Student: The target is the toxin RelG from the Bacteroidota/Chlorobiota group: MNWKIEYNKEAVRNLEKISLSDRNRIFKRISLLKEDPDLGKQLIGPLKGLRSLRIGNYRVIYKKETHIITVIIIAIGHRKNIYKK

The starting binder is a nanobody: QVQLQESGGGLVQAGGSLRLSCTTSGFTFSTWALSWFRQAPGEEREFVGAIYLIVDSTDYADSVKGRFTISRDNAKNTFYLQMNSLKTEDTAVYYCAKSNKYVIGPTASDMDYWGQGTQVTVSS

This is the structural model for those sequences.
Amino acid sequence: MNWKIEYNKEAVRNLEKISLSDRNRIFKRISLLKEDPDLGKQLIGPLKGLRSLRIGNYRVIYKKETHIITVIIIAIGHRKNIYKK
Amino acid sequence: QVQLQESGGGLVQAGGSLRLSCTTSGFTFSTWALSWFRQAPGEEREFVGAIYLIVDSTDYADSVKGRFTISRDNAKNTFYLQMNSLKTEDTAVYYCAKSNKYVIGPTASDMDYWGQGTQVTVSS
């Protein structure tokens, strides 16, 4: 079963600030979520219900919306910055 | 206002090639993607391929991968679908389409704007 992937506006803006080569690496890794939405690790605490996908030093924060078979990409950033408030 | 207009359809023999054009207006800032769909008689519109502008990447349905190529000419506000090694099963009305959502792997229901379509007929 192939899941749809949808980016929110903030994730698109995050991606725009990343170099084109890293952007393409991240995009290809995100595309794997179409077939395996559980690829990222589950987050706990304040971020419960979200998952984190690793691409080198980058992290992609996403959630699964099972009722509409859609992965929502919430935020993309460097591991040092991605969890800041 | 977003407008899309396809052109370049026609009759072509199997094994032949055809290039479709999609002229766009209202794509004035961060456009996510331009998608191509097709519809054979009695069938639903099916995804053919897309160009994702922010990552400069393309994606294709398995049935056309390796034979079809999507490209763009920003100066002319035009996207192209180059169709090579055409088969009779490629016969359909071809549409370009745009969504207001940031979607990878879209279906027809995700699209918000459609062109009028252009007929491609592949004869044996």
């Amino acid at each position: 079963m192939n899941w749809k992937i949808e980016y929110n506006k903030e994730a698109v803006r995050n991606l725009e600030k990343i170099s084109l080569s890293d952007r393409n690496r991240i995009f290809k890794r995100i595309s794997l979520l179409k077939e395996d939405p559980d690829l990222g690790k589950q987050l706990i605490g304040p971020l419960k219900g979200l998952r984190s996908l690793r691409i080198g030093n980058y992290r992609v924060i996403y959630k699964k919306e099972t009722h509409i078979i859609t992965v929502i990409i919430i935020a993309i950033g460097h591991r040092k910055n991605i969890y800041k408030k | 206002q977003v407008q899309l207009q396809e052109s370049g359809g026609g009759l072509v023999q199997a094994g032949g090639s055809l290039r479709l054009s999609c002229t766009t207006s209202g794509f004035t800032f961060s456009t996510w993607a331009l998608s191509w769909f097709r519809q054979a008689p009695g069938e639903e519109r099916e995804f053919v391929g897309a160009i994702y502008l922010i990552v400069d990447s393309t994606d294709y349905a398995d049935s056309v991968k390796g034979r079809f190529t999507i490209s763009r000419d920003n100066a002319k506000n035009t996207f192209y679908l180059q169709m090579n090694s055409l088969k009779t099963e490629d016969t359909a009305v071809y549409y370009c389409a745009k969504s207001n959502k940031y979607v990878i792997g879209p279906t027809a229901s995700d699209m918000d704007y459609w062109g009028q379509g252009t007929q491609v007929t592949v004869s044996s």

How does it sit on the target?

Tutor: The structures and the changes in binding all come from computation, not experiment. Numbering runs sequentially along each chain, without an antibody scheme.

Binder residues W32 in CDR1, Y52 and V55 in CDR2, and I104 in CDR3 gather around target F27. The backbones of binder Y102 and I104 hydrogen-bond to a target strand at Y7 and I5. Binder D59 and D110 form salt bridges with target K34 and K4, respectively.

Student: The first round tries Y102G, removing a ring that rests against target Y7, K9 and V12. What happens?

Tutor: Predicted affinity falls. Glycine keeps the backbone hydrogen bond but loses the packing, suggesting that the ring matters.

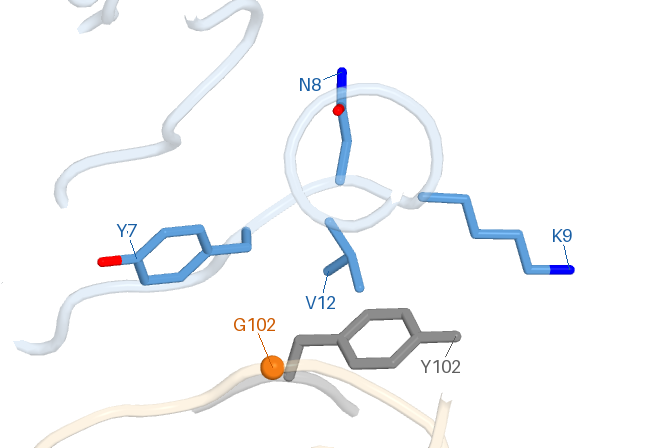
Y102G, with the old side chain in gray, the new residue in orange, and target Y7, K9 and V12 in blue. In every panel, a dashed line is a polar contact in that particular model; the text counts only contacts that most of the models share.

Student: What about V55T, where valine touches target R23 and F27?

Tutor: The modelled interaction gets much weaker, and the binder cannot be placed reliably. Threonine is about valine's size, so its hydroxyl probably suits this spot poorly.

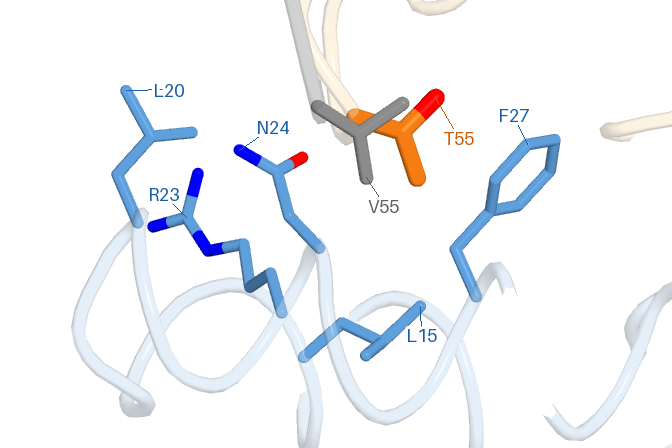
V55T beside target R23, N24 and F27.

Student: W32M replaces the ring lying against target Y7, V12 and F27.

Tutor: Predicted affinity is about unchanged. Methionine makes no lasting contact, but binder I54 reaches target V12 and binder K101 pairs with target E6, perhaps compensating. The baseline keeps W32.

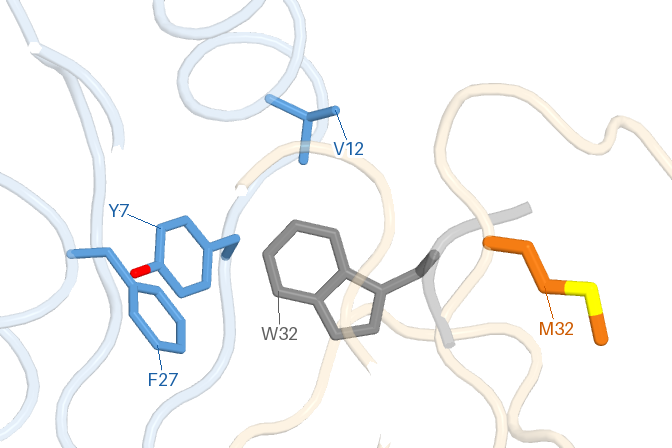
W32M with target Y7, V12 and F27.

Student: And S30G with Y52R? S30 in CDR1 has no stable contact, while Y52 meets target F27.

Tutor: The modelled interface deteriorates sharply. G30 makes no contact and R52 still meets F27, but binder W32 loses target Y7 and F27. A charge may disturb this aromatic cluster, though neither mutation is tested alone.

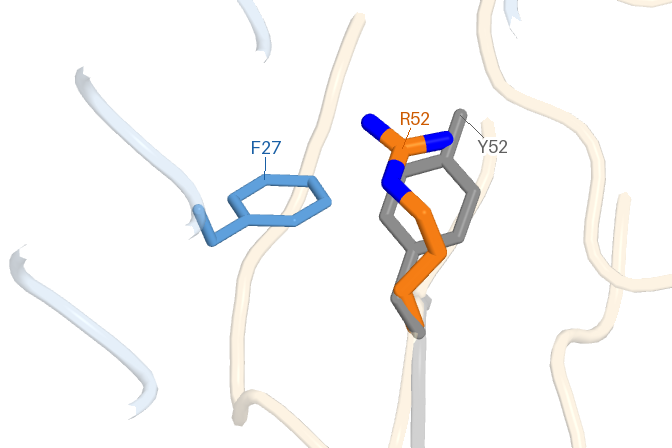
Y52R next to target F27.

Student: G105Y adds a ring in CDR3, where glycine only grazes target K4.

Tutor: Predicted binding holds level, so G105 stays. The tyrosine leans on target K34, whose salt bridge to binder D59 disappears, possibly an even trade.

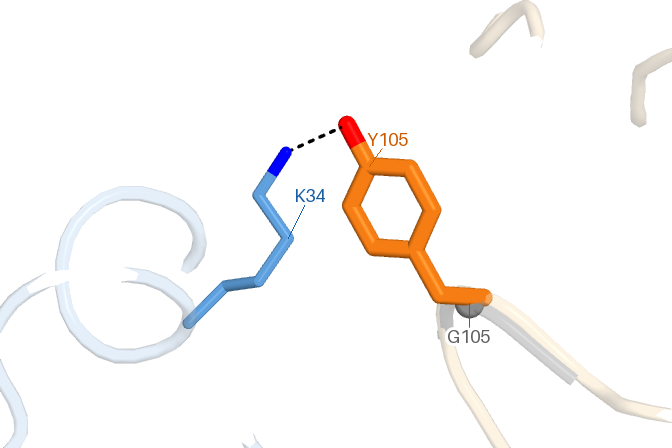
G105Y near target K34.

Student: How does V55S fare, at the valine against target R23 and F27?

Tutor: It is expected to hurt badly, and no reliable placement emerges. Like threonine, serine points to a need for a nonpolar side chain here.

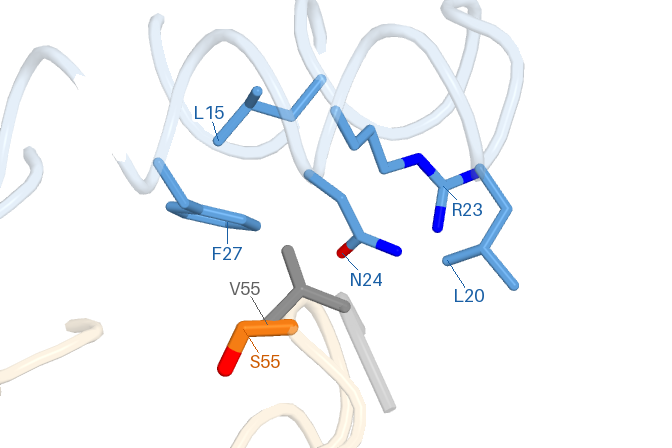
V55S with target R23, N24 and F27.

Student: Y102F removes the hydroxyl from the ring contacting target Y7, K9 and V12.

Tutor: Predicted affinity rises, and this becomes the baseline. F102 keeps the backbone bond and the packing against Y7 and V12, while binder W32 loses target Y7 and F27. Binder K101 gains a salt bridge with target E6, but that also appears in weaker variants, so the likelier explanation is that a less polar ring suits this patch.

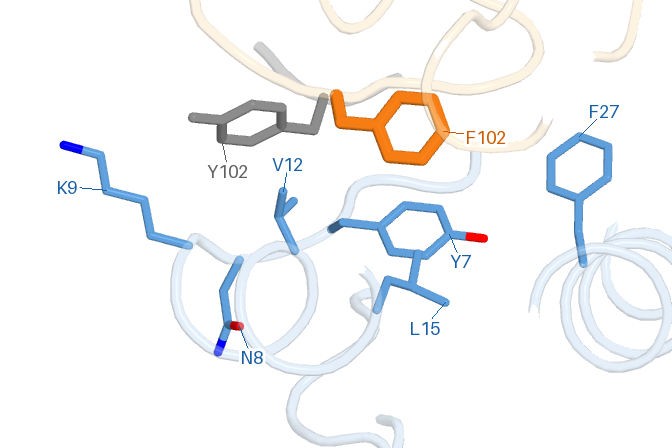
Y102F among target Y7, V12 and F27.

Student: Next come Y52F and D110Y together. Y52 touches target F27, and D110 in CDR3 pairs with target K4.

Tutor: The modelled interaction gets far weaker. Both new rings touch those same partners, but the salt bridges to target K4 and K34 are gone. Those losses may matter, though the mutations' effects cannot be separated.

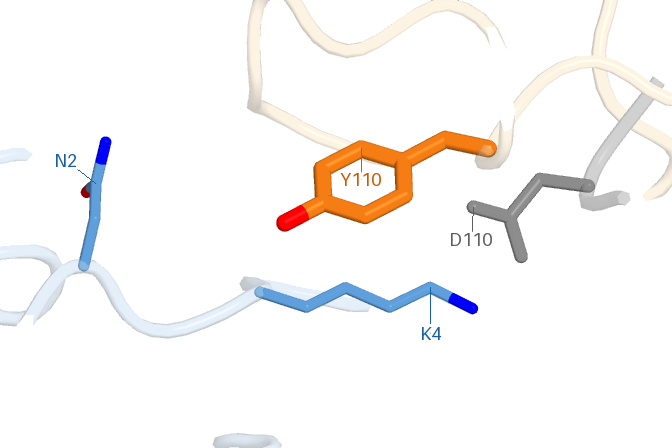
D110Y beside target N2 and K4.

Student: What of V103E, where the CDR3 valine lies against target K4 and E6?

Tutor: Predicted affinity falls steeply. The glutamate sits near target E6, and the two negative charges probably repel.

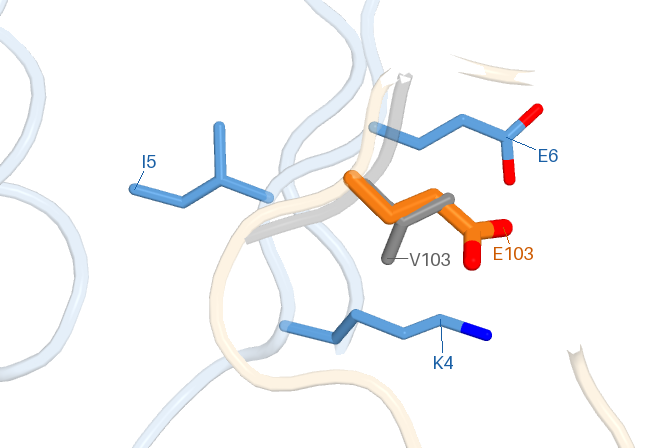
V103E alongside target K4, I5 and E6.

Student: D110E lengthens the acid paired with target K4.

Tutor: That is expected to hurt. The salt bridge survives, but binder Y52 loses target F27 and binder D59 loses target K34. The extra length may shift how the binder sits.

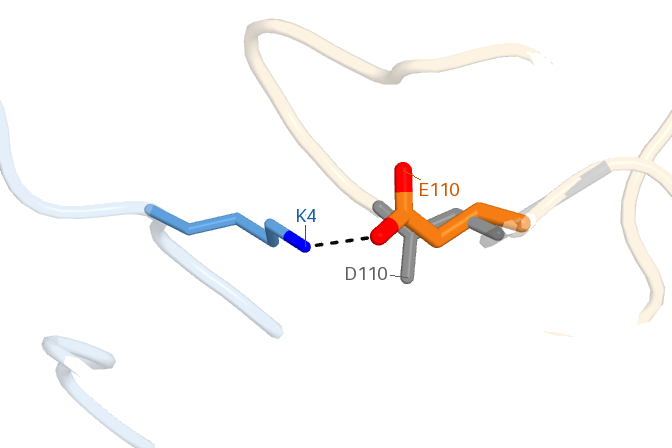
D110E with target K4.

Student: And S57D, at a CDR2 serine touching target F27?

Tutor: The modelled interaction is about as strong as before. Aspartate keeps that contact and adds a salt bridge to target K28, perhaps offset by the cost of shedding water. It is not carried forward.

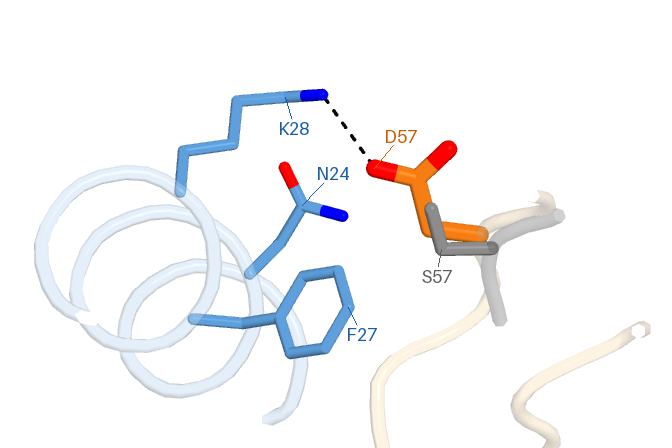
S57D near target F27 and K28.

Student: I104K changes the side chain nestled against target I5, Y7 and F27.

Tutor: The modelled interface deteriorates greatly. Lysine retains the backbone bond and the F27 contact, but its charge is probably costly among these nonpolar groups.

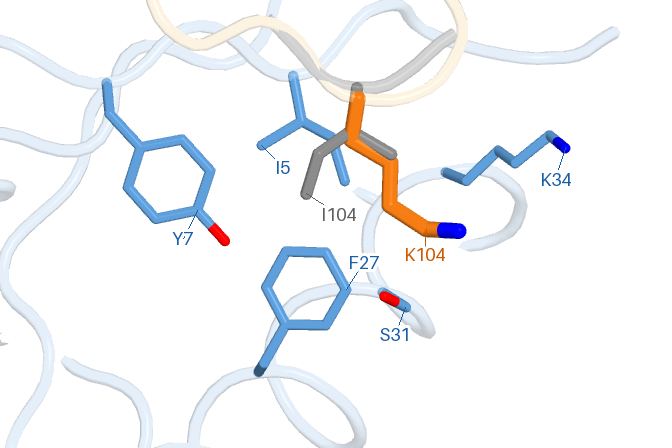
I104K amid target I5, Y7 and F27.

Student: Suppose I54D accompanies D110E. I54 in CDR2 touches target L15 and E16, with a backbone bond to R23, while D110 pairs with target K4.

Tutor: Predicted affinity falls a long way, leaving no trustworthy arrangement to inspect. D110E is already unfavorable alone, and an acid near target L15 and E16 plausibly adds to the damage.

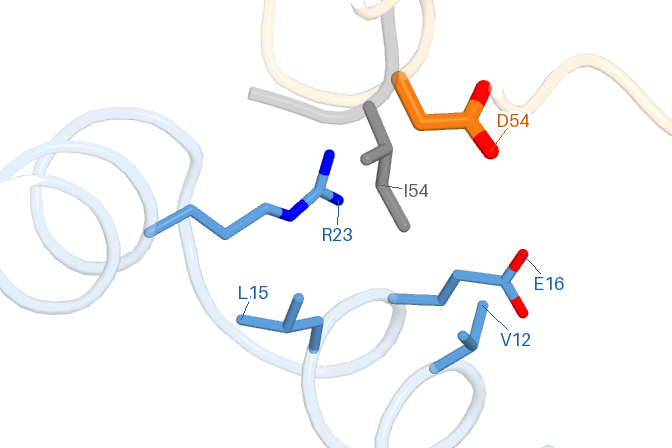
I54D laid onto the earlier design's pose, with target L15, E16 and R23.

Student: How about V55I with I104A? V55 contacts target R23 and F27 and has a backbone bond to N24; I104 contacts target I5, Y7 and F27.

Tutor: The modelled interaction gets weaker. I55 keeps valine's contacts, while A104 loses the packing against I5 and Y7. Either added bulk at 55 or lost bulk at 104 could be responsible.

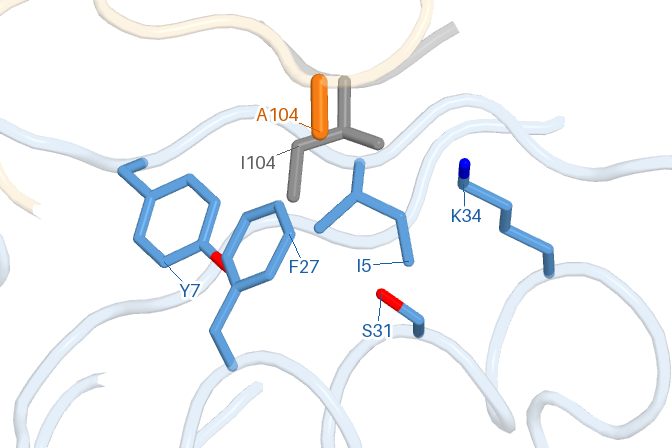
I104A with target I5, Y7 and F27.

Student: V55L puts leucine at that same site by target R23, N24 and F27.

Tutor: It is expected to hurt a great deal. Leucine still touches R23 and F27, but the backbone bond to N24 goes, as does some packing elsewhere. Shape seems to matter here as well as nonpolar character.

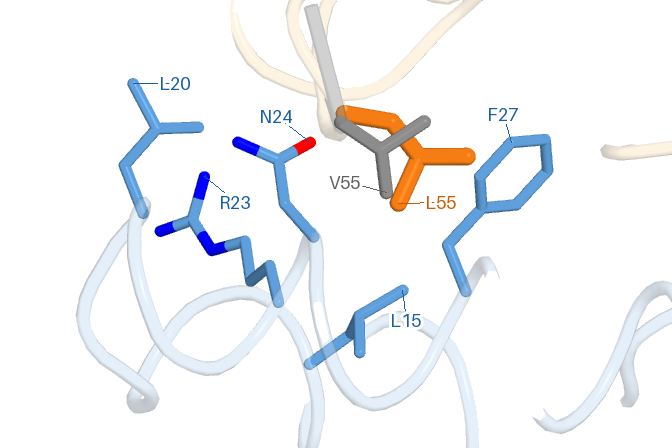
V55L beside target R23, N24 and F27.

Student: And I104T, at the isoleucine against target I5, Y7 and F27?

Tutor: The modelled interface improves, and T104 joins F102 in the baseline. It keeps the backbone bond to I5 but packs only against F27. Alanine and lysine make those same contacts, so contacts alone do not explain the gain.

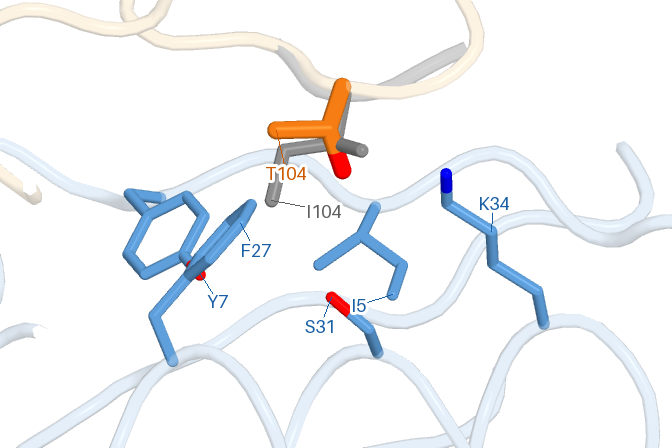
I104T among target I5, Y7 and F27.

Student: Now V103R comes with the reversal T104I. V103 touches target K4 and E6, and T104 touches target F27.

Tutor: Predicted affinity falls sharply, although R103 forms a salt bridge with E6 and I104 regains its old packing. Losing threonine probably contributes, given the previous round, but arginine's share is unknown.

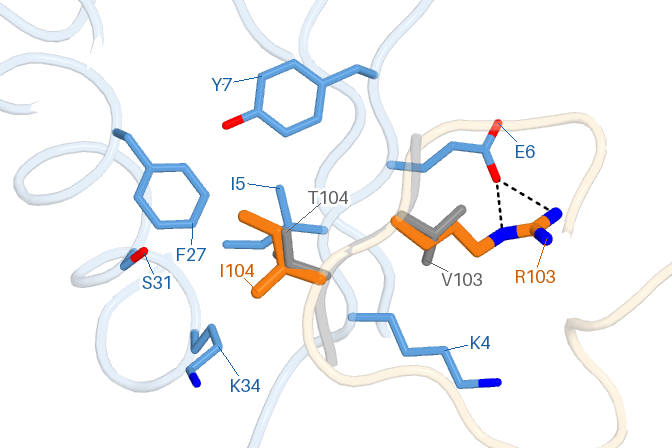
T104I and V103R with target K4, I5, E6 and F27.

Student: What if V103R, at the valine by target K4 and E6, comes with P106V? That CDR3 proline has no persistent target contact.

Tutor: The modelled interaction gets stronger, and both mutations are kept. R103 pairs with target E6, binder F102 reaches target F27, and V106 makes no steady contact. Charge pairing may help, or replacing proline may let the loop settle, but neither mutation can be credited alone.

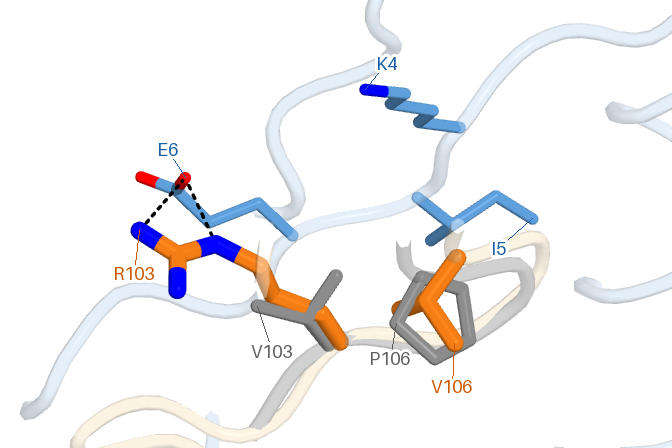
V103R and P106V with target K4, I5 and E6.

Student: Which design comes out best overall?

Tutor: The one carrying Y102F, V103R, I104T and P106V. Its interface is confidently modelled, and its predicted binding is far stronger than at the start: QVQLQESGGGLVQAGGSLRLSCTTSGFTFSTWALSWFRQAPGEEREFVGAIYLIVDSTDYADSVKGRFTISRDNAKNTFYLQMNSLKTEDTAVYYCAKSNKFRTGVTASDMDYWGQGTQVTVSS

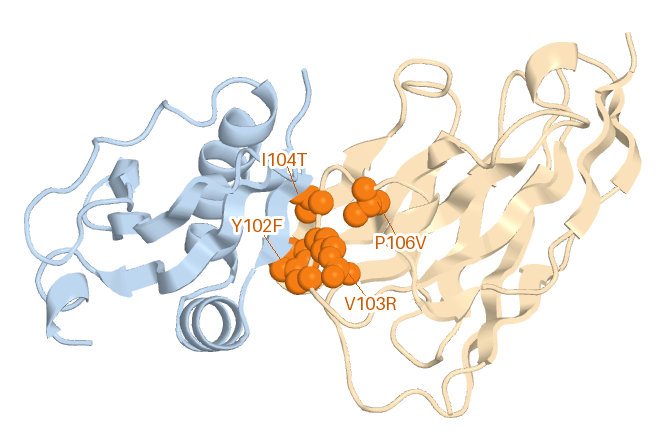
The final complex, with the target pale blue, the binder pale orange and the mutated side chains as orange spheres.

Student: So what does this target want from a binder?

Tutor: The predictions favor backbone bonds from binder positions 102 and 104 to the target strand, with binder Y52, V55, S57, F102 and T104 surrounding target F27. Among the residues tried, they prefer phenylalanine at 102, threonine at 104 and valine at 55, with nonpolar I54 against target L15.

They also favor complementary charges: binder D110 with target K4, binder D59 with target K34, and binder K101 and R103 with target E6, though arginine is supported only alongside T104 and V106. They argue against polar residues or leucine at 55, removing the ring at 102, an acid at 103, lysine at 104 and a longer acid at 110.